Mutations of a minibinder against a Nitrososphaerota plasmid stabilization system protein

Target sequence: MDVVGDKRDFNPVYEGLSDGPIKNVVKEIIKALKDDSIVGEHIRRNQIPQYYIQRHNIQILYRVALPQQWRLIYTFHTFNEGEKPKALLLELMNHDKYNKRFGYFKKASS

Starting minibinder: MRRLSERELDRIEERYARRFKRVIRRILRRMVRRGEITEEQAEELETSAVIAFLLAFGPYEEI

Co-folded model of the target and the binder:
């Protein structure tokens, strides 16, 4: 499928990463999506932060765990029956930003 | 002529997308009231139309 990246929350973060395990896994995810492979965990609709709905007008969200507790958030959309979907890379973030975005607050115990 | 910054472009694109969504939603709600489409059909059409707008004019770059 064709792959596009959000110019605020994905592209500058990805371009700003040094070569390393996070960037390498993201490259492999992009390659998999271009080969029509779906990766990661489907997030239930009632758990999607309003930020993504309001910015991207989406109802489907996927989350991929990356090294060092980073996360990639993406979606895809199919416009017409029989057409290839488009993959939208929405946000790339470290653990702290992910918890704030999704509203996860853990007590100081693991 | 001054070029717009990425932040200025992002704000402009968000404003136009919100306007487009309001217009499309108004049209689709009228069609539902007239019985021309179902609420489910209206939701699907709105979703696809706004995403198409965002892909054409919004915050994405090809990778």
């Amino acid at each position: 499928m064709d792959v596009v990246g959000d110019k605020r929350d994905f592209n500058p973060v990805y371009e700003g990463l040094s070569d390393g395990p996070i960037k390498n896994v993201v490259k492999e995810i992009i390659k998999a999506l271009k080969d029509d492979s779906i990766v990661g965990e489907h997030i239930r609709r009632n758990q999607i932060p309003q930020y993504y709905i309001q910015r991207h007008n989406i109802q489907i969200l996927y989350r991929v765990a990356l090294p060092q507790q980073w996360r990639l958030i993406y979606t895809f959309h199919t416009f017409n029956e029989g057409e290839k979907p488009k993959a939208l890379l929405l946000e790339l973030m470290n653990h702290d930003k992910y918890n704030k975005r999704f509203g996860y607050f853990k007590k100081a115990s693991s | 002529m001054r070029r717009l910054s990425e932040r200025e472009l992002d704000r402009i694109e968000e404003r136009y997308a919100r306007r487009f969504k309001r217009v499309i939603r108004r049209i689709l709600r009228r069609m539902v009231r007239r019985g021309e489409i179902t609420e489910e059909q209206a939701e699907e059409l709105e979703t696809s139309a706004v995403i198409a707008f965002l892909l054409a004019f919004g915050p994405y770059e090809e990778i």

All structures and outcomes below are computational predictions, untested by experiment.

(1) With aspartate in place of Glu13, alanine in place of Glu43 and phenylalanine in place of Tyr60, the target is predicted to be bound far more weakly than by the starting design, the initial template. No reliable pose emerges. In the template, Glu13 forms a salt bridge with target Lys7, Glu43 hydrogen-bonds to target Gln59, and Tyr60 to target His56. The mutations shorten one polar side chain and remove two polar groups, but their effects cannot be separated.

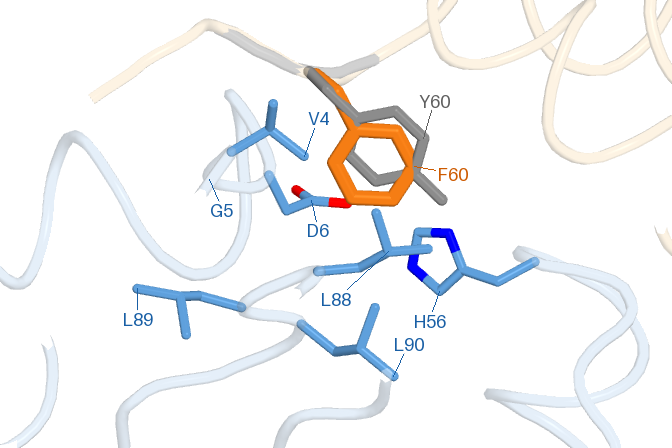
Phenylalanine in place of Tyr60 near target Val4, His56 and Leu88, with the old side chain gray, the new one orange and target residues blue. In every panel, a dashed line is a polar contact in that particular model; a bond that most other predictions lack is treated as absent in the text.

(2) The mutant with glutamate in place of Asp10, arginine in place of Glu14 and histidine in place of Lys21 is predicted to show weaker binding than the template. Glu10 preserves the salt bridges to target Arg8 and Arg55, whereas Arg14 trades its own for a like charge beside them. His21 loses the hydrogen bond to target Asn57. Both repulsion and the missing bond may contribute.

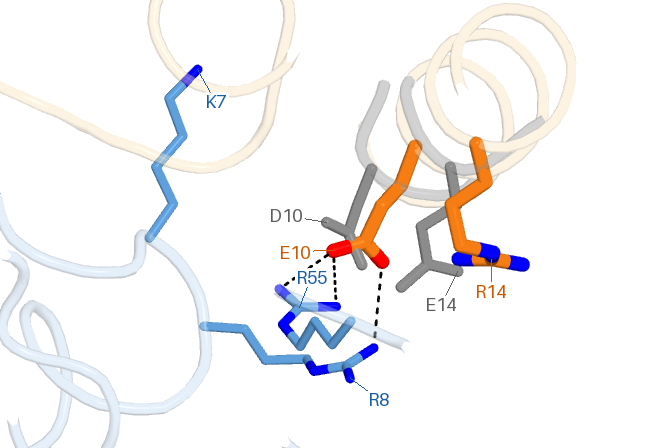
Glutamate in place of Asp10 and arginine in place of Glu14, with target Lys7, Arg8 and Arg55.

(3) Modelling arginine in place of Asp10 suggests poorer binding. Salt bridges to target Arg8 and Arg55 give way to packing against target Lys7 and a positive charge near Arg55. Binder Glu14 also loses its bridge to Arg8. This basic patch appears to favor an acid at binder position 10.

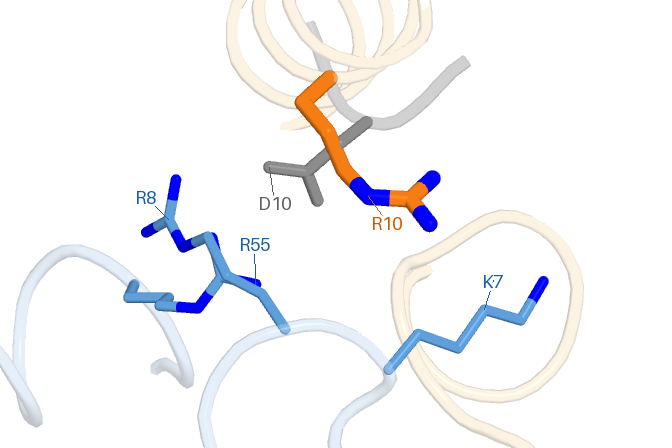
Arginine in place of Asp10, with target Lys7, Arg8 and Arg55.

(4) With methionine in place of Glu14, the target is expected to be bound better than by the template. Met14 gives up the salt bridges to target Arg8 and Arg55 and lies against Arg55 instead, while binder Glu43 gains a bridge to target Arg45. Arginine's aliphatic stem can accommodate a flexible nonpolar neighbor, and binder Asp10 may already supply enough countercharge. This mutant becomes the template.

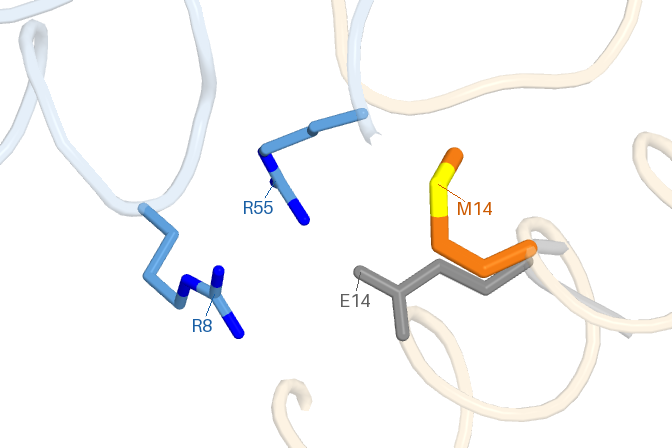
Methionine in place of Glu14, with target Arg8 and Arg55.

(5) The mutant with lysine in place of Ser48 and tyrosine in place of Leu55 is predicted to show much weaker binding. Lys48 loses the hydrogen bond to target His77 and finds no lasting partner. Tyr55 retains leucine's contacts with target Val4, Phe79 and Lys86, but binder Ala52 leaves Phe79 and the bridge from binder Glu43 to target Arg45 disappears. The larger side chains may unseat the binder's second helix.

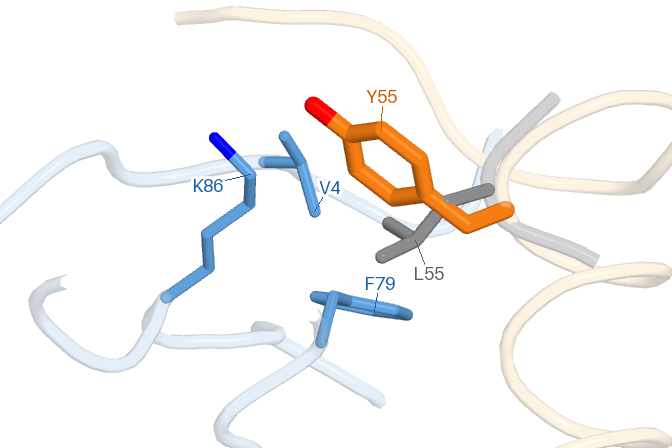
Tyrosine in place of Leu55, with target Val4, Phe79 and Lys86.

(6) Modelling methionine in place of Leu55 suggests far poorer binding. Met55 still meets target Val4 and Phe79 but no longer Lys86, and binder Ser48 loses its hydrogen bond to target His77. Both side chains are nonpolar, so leucine's branched shape may be what suits this site.

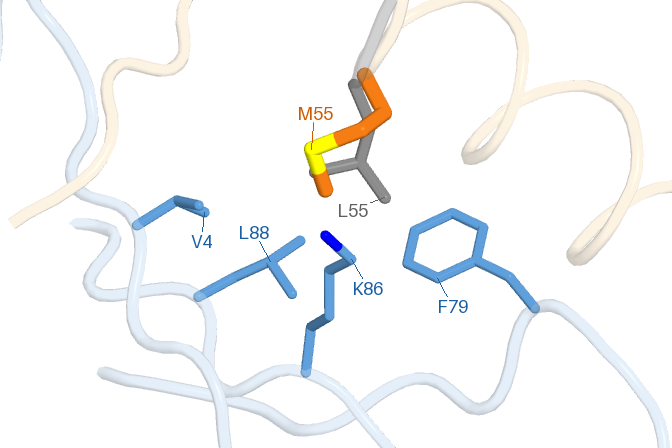
Methionine in place of Leu55, with target Val4, Phe79, Lys86 and Leu88.

(7) With glutamate in place of Leu55, the target is predicted to be bound far worse, and the complex cannot be modelled with confidence. Although target Lys86 could offer a countercharge, leucine also covers target Val4 and Phe79, where burying a carboxylate is probably costly.

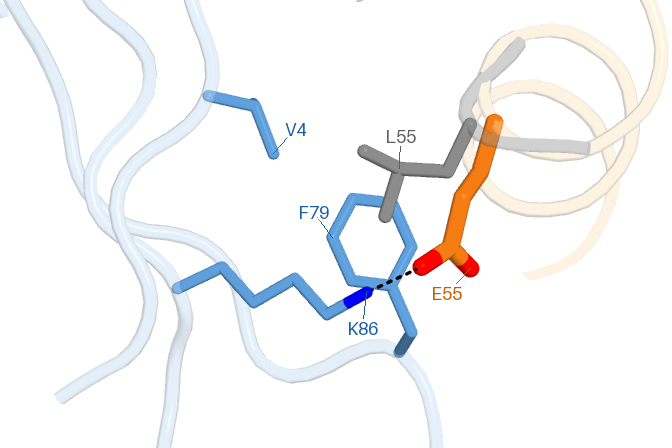
Glutamate in place of Leu55, with target Val4, Phe79 and Lys86.

(8) The mutant with lysine in place of Glu43, glutamine in place of Leu54 and aspartate in place of Glu61 is predicted to show stronger binding than the template. Lys43 rests against target Gln59, giving up a hydrogen bond to it and the bridge to target Arg45. Gln54 exchanges packing on target His56 for a hydrogen bond to the backbone of target Arg55. Asp61 keeps the backbone pairing with target Gly5 but loses the bond to target Asn11. Gln54's new bond may help, although the many lost contacts leave the gain largely unexplained. All three mutations are carried forward.

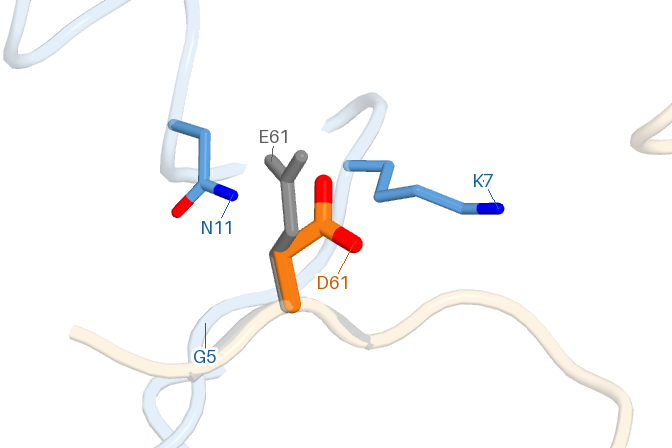
Aspartate in place of Glu61, with target Gly5, Lys7 and Asn11.

(9) Modelling arginine in place of Glu13, tyrosine in place of Asp61 and glutamine in place of Glu62 suggests much poorer binding. Tyr61 keeps the backbone pairing and adds contact with target Asn11, and Gln62 gains a hydrogen bond to the backbone of target Val3. Arg13, however, replaces the salt bridge to target Lys7 with a like charge. Removing three acids near a basic surface plausibly outweighs the added contacts.

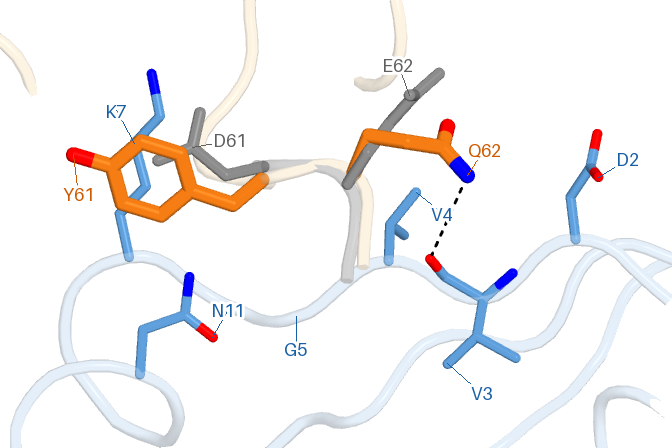
Tyrosine in place of Asp61 and glutamine in place of Glu62, with target Val3, Gly5, Lys7 and Asn11.

(10) With methionine in place of Glu6, isoleucine in place of Glu46 and arginine in place of Tyr60, the target is expected to be bound far worse. The model settles on no dependable pose. The two glutamates only graze the target in the template, whereas Tyr60 packs against target Val4, His56 and Leu88 and hydrogen-bonds to His56. Putting a charge into that partly nonpolar site is the likeliest cause, though it is not tested alone.

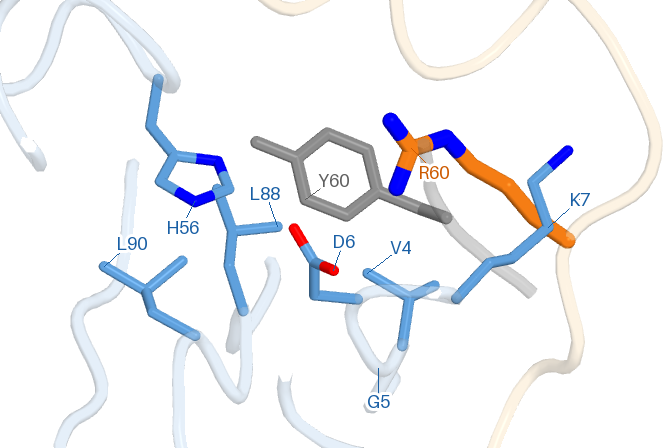
Arginine in place of Tyr60, overlaid on the template's pose, with target Val4, His56, Leu88 and Leu90.

(11) The mutant with lysine in place of Pro59, histidine in place of Asp61 and methionine in place of Ile63 is expected to bind on par with the template, which is retained. All three positions keep their backbone hydrogen bonds to the target. Lys59 gains a salt bridge to target Asp6 but sits near the like charge of target Arg55. His61 hydrogen-bonds to target Asn11, and Met63 extends isoleucine's nonpolar contacts to target Tyr14. Pairing through the backbone may explain this tolerance, although gains and losses could also cancel.

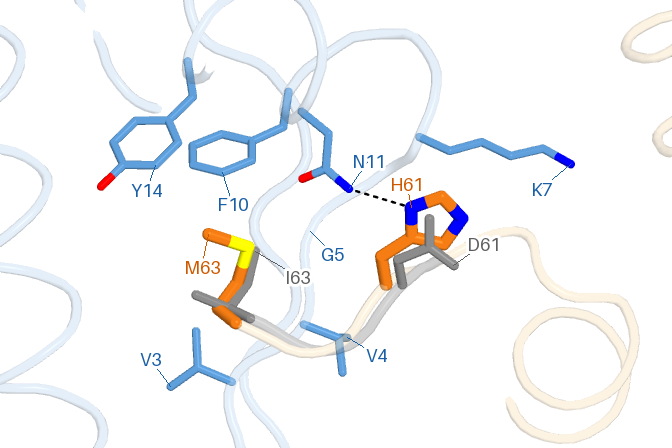
Methionine in place of Ile63 and histidine in place of Asp61, with target Val3, Gly5, Phe10, Asn11 and Tyr14.

(12) Modelling tyrosine in place of Met14, serine in place of Thr47 and glutamate in place of Asp61 suggests poorer binding. Tyr14 only brushes target Arg55, against which methionine packs. Ser47 shifts its hydrogen bond from target Gln59 to the backbone of target Asn57, and Glu61 makes the same contacts as aspartate. The rigid ring at position 14 may be less able to follow the arginine's stem.

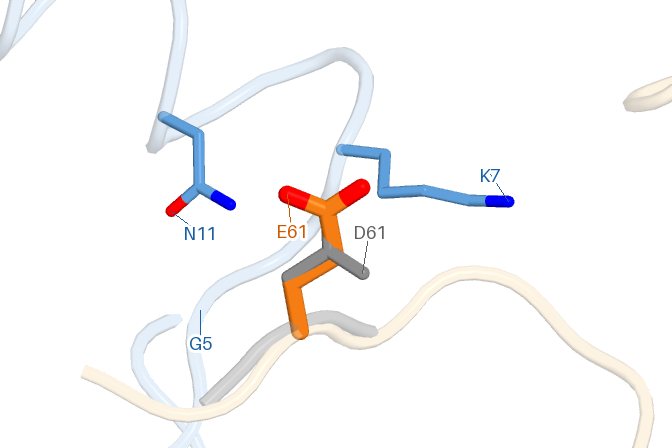
Glutamate in place of Asp61, with target Gly5, Lys7 and Asn11.

(13) With methionine in place of Leu55, now in the updated template, the target is predicted to be bound far worse. Met55 keeps target Phe79 and Lys86 and adds Val4, while binder Ser48 loses contact with Phe79. These modest differences do not explain so large an effect, but the outcome agrees with mutant 6.

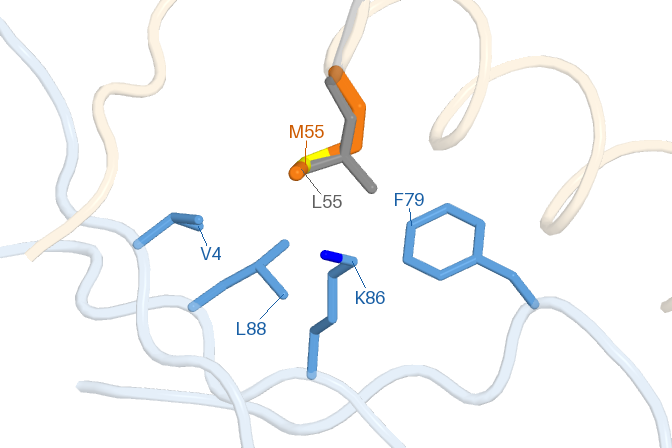
Methionine in place of Leu55, with target Val4, Phe79, Lys86 and Leu88.

(14) The mutant with serine in place of Ala52, phenylalanine in place of Gln54 and tyrosine in place of Leu55 is predicted to show much weaker binding. It yields no trustworthy pose. Both Ala52 and Leu55 pack against target Phe79 in the template, and each acquires a hydroxyl group, while Phe54 cannot make glutamine's hydrogen bond to target Arg55. Any of these could disturb the helix's fit.

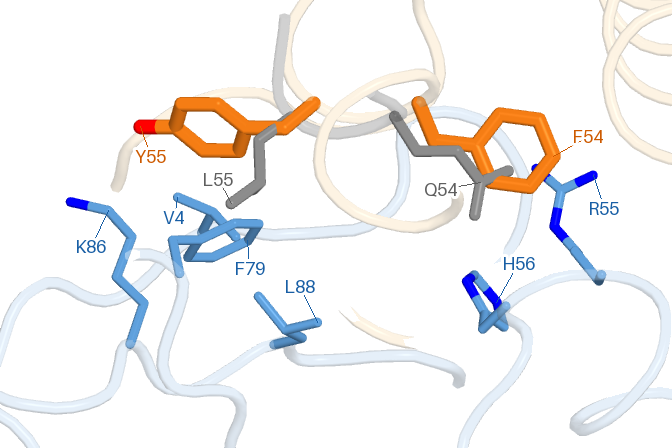
Tyrosine in place of Leu55 and phenylalanine in place of Gln54, with target Arg55, His56, Phe79 and Lys86.

(15) Modelling glutamate in place of Lys43 and methionine in place of Leu55 suggests far poorer binding. Glu43 recovers the salt bridge to target Arg45, and Met55 contacts target Val4, Phe79 and Lys86 as in mutant 13. Methionine alone produces a large predicted loss, and the restored bridge evidently does not offset it.

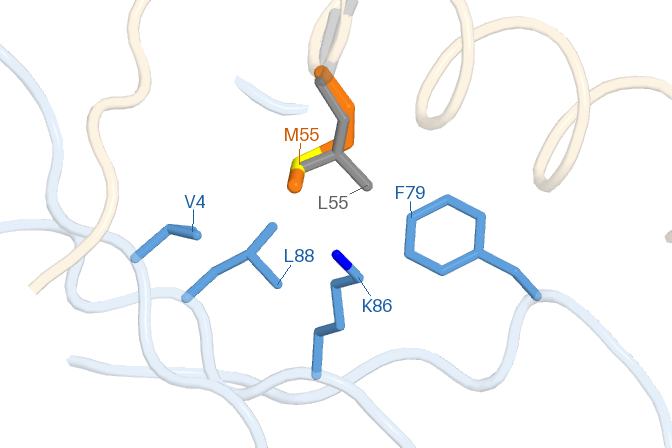
Methionine in place of Leu55, with target Val4, Phe79, Lys86 and Leu88.

(16) With alanine in place of Tyr16 and serine in place of Thr47, the target is expected to be bound better than by the template. Neither residue at position 16 makes persistent contact with the target. Ser47 trades threonine's hydrogen bond to target Gln59 for one to the backbone of target Asn57. Binder Ile51 now packs against target Asn57 and Ile58, and binder Gln54 also bonds to Asn57. The smaller serine may let the helix settle against this loop, but it also occurs in the poorer mutant 12, so neither mutation can be credited alone. Both enter the template.

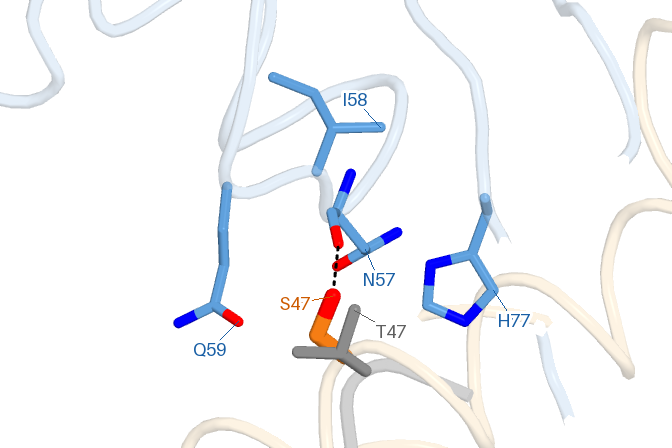
Serine in place of Thr47, with target Asn57, Ile58, Gln59 and His77.

(17) The mutant with glutamate in place of Lys43 is predicted to bind about as well as the template, which is kept. Either side chain only skims target Gln59, and no bridge to target Arg45 appears. Charge at this peripheral position seems to matter little in this template.

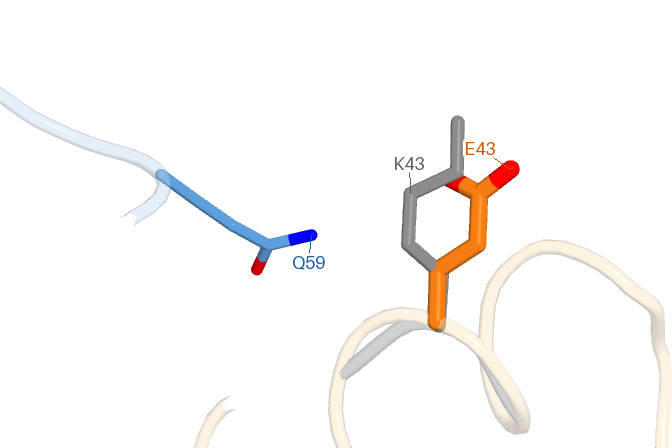
Glutamate in place of Lys43, with target Gln59.

The best design overall is mutant 16, which carries Met14, Ala16, Lys43, Ser47, Gln54 and Asp61. Its interface is modelled with confidence, and it is predicted to bind far better than the starting design.

Final minibinder: MRRLSERELDRIEMRAARRFKRVIRRILRRMVRRGEITEEQAKELESSAVIAFQLAFGPYDEI

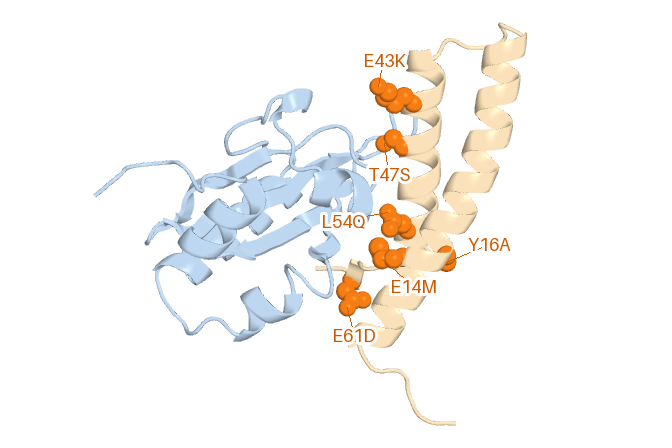
The final complex, with the target pale blue, the binder pale orange and side chains that differ from the start as orange spheres.

Against this target, the predictions most clearly favor leucine at binder position 55, packed on target Phe79 and Lys86. Even methionine is strongly disfavored there, as is glutamate, and both mutants containing tyrosine fare badly. The rest of this helix presents nonpolar Ile51 and Ala52 to Phe79, small polar Ser47 and Ser48 to target Asn57 and His77, and the amide of Gln54 to target Arg55 and Asn57.

On the first helix, the predictions favor acids at positions 10 and 13, facing target Lys7, Arg8 and Arg55, with flexible, nonpolar methionine at position 14. Arginine is best avoided at all three, although only position 10 is tested alone.

At the binder's C terminus, the favored designs pair positions 59, 61 and 63 with the backbone of target Lys7, Gly5 and Val3, and some side-chain variation is tolerated. They keep a nonpolar residue at position 63 against target Phe10 and Ile30, and tyrosine at position 60 against target Val4, His56 and Leu88. Both mutants that replace this tyrosine, each alongside other mutations, lose a well-defined pose, so the predictions favor leaving it in place.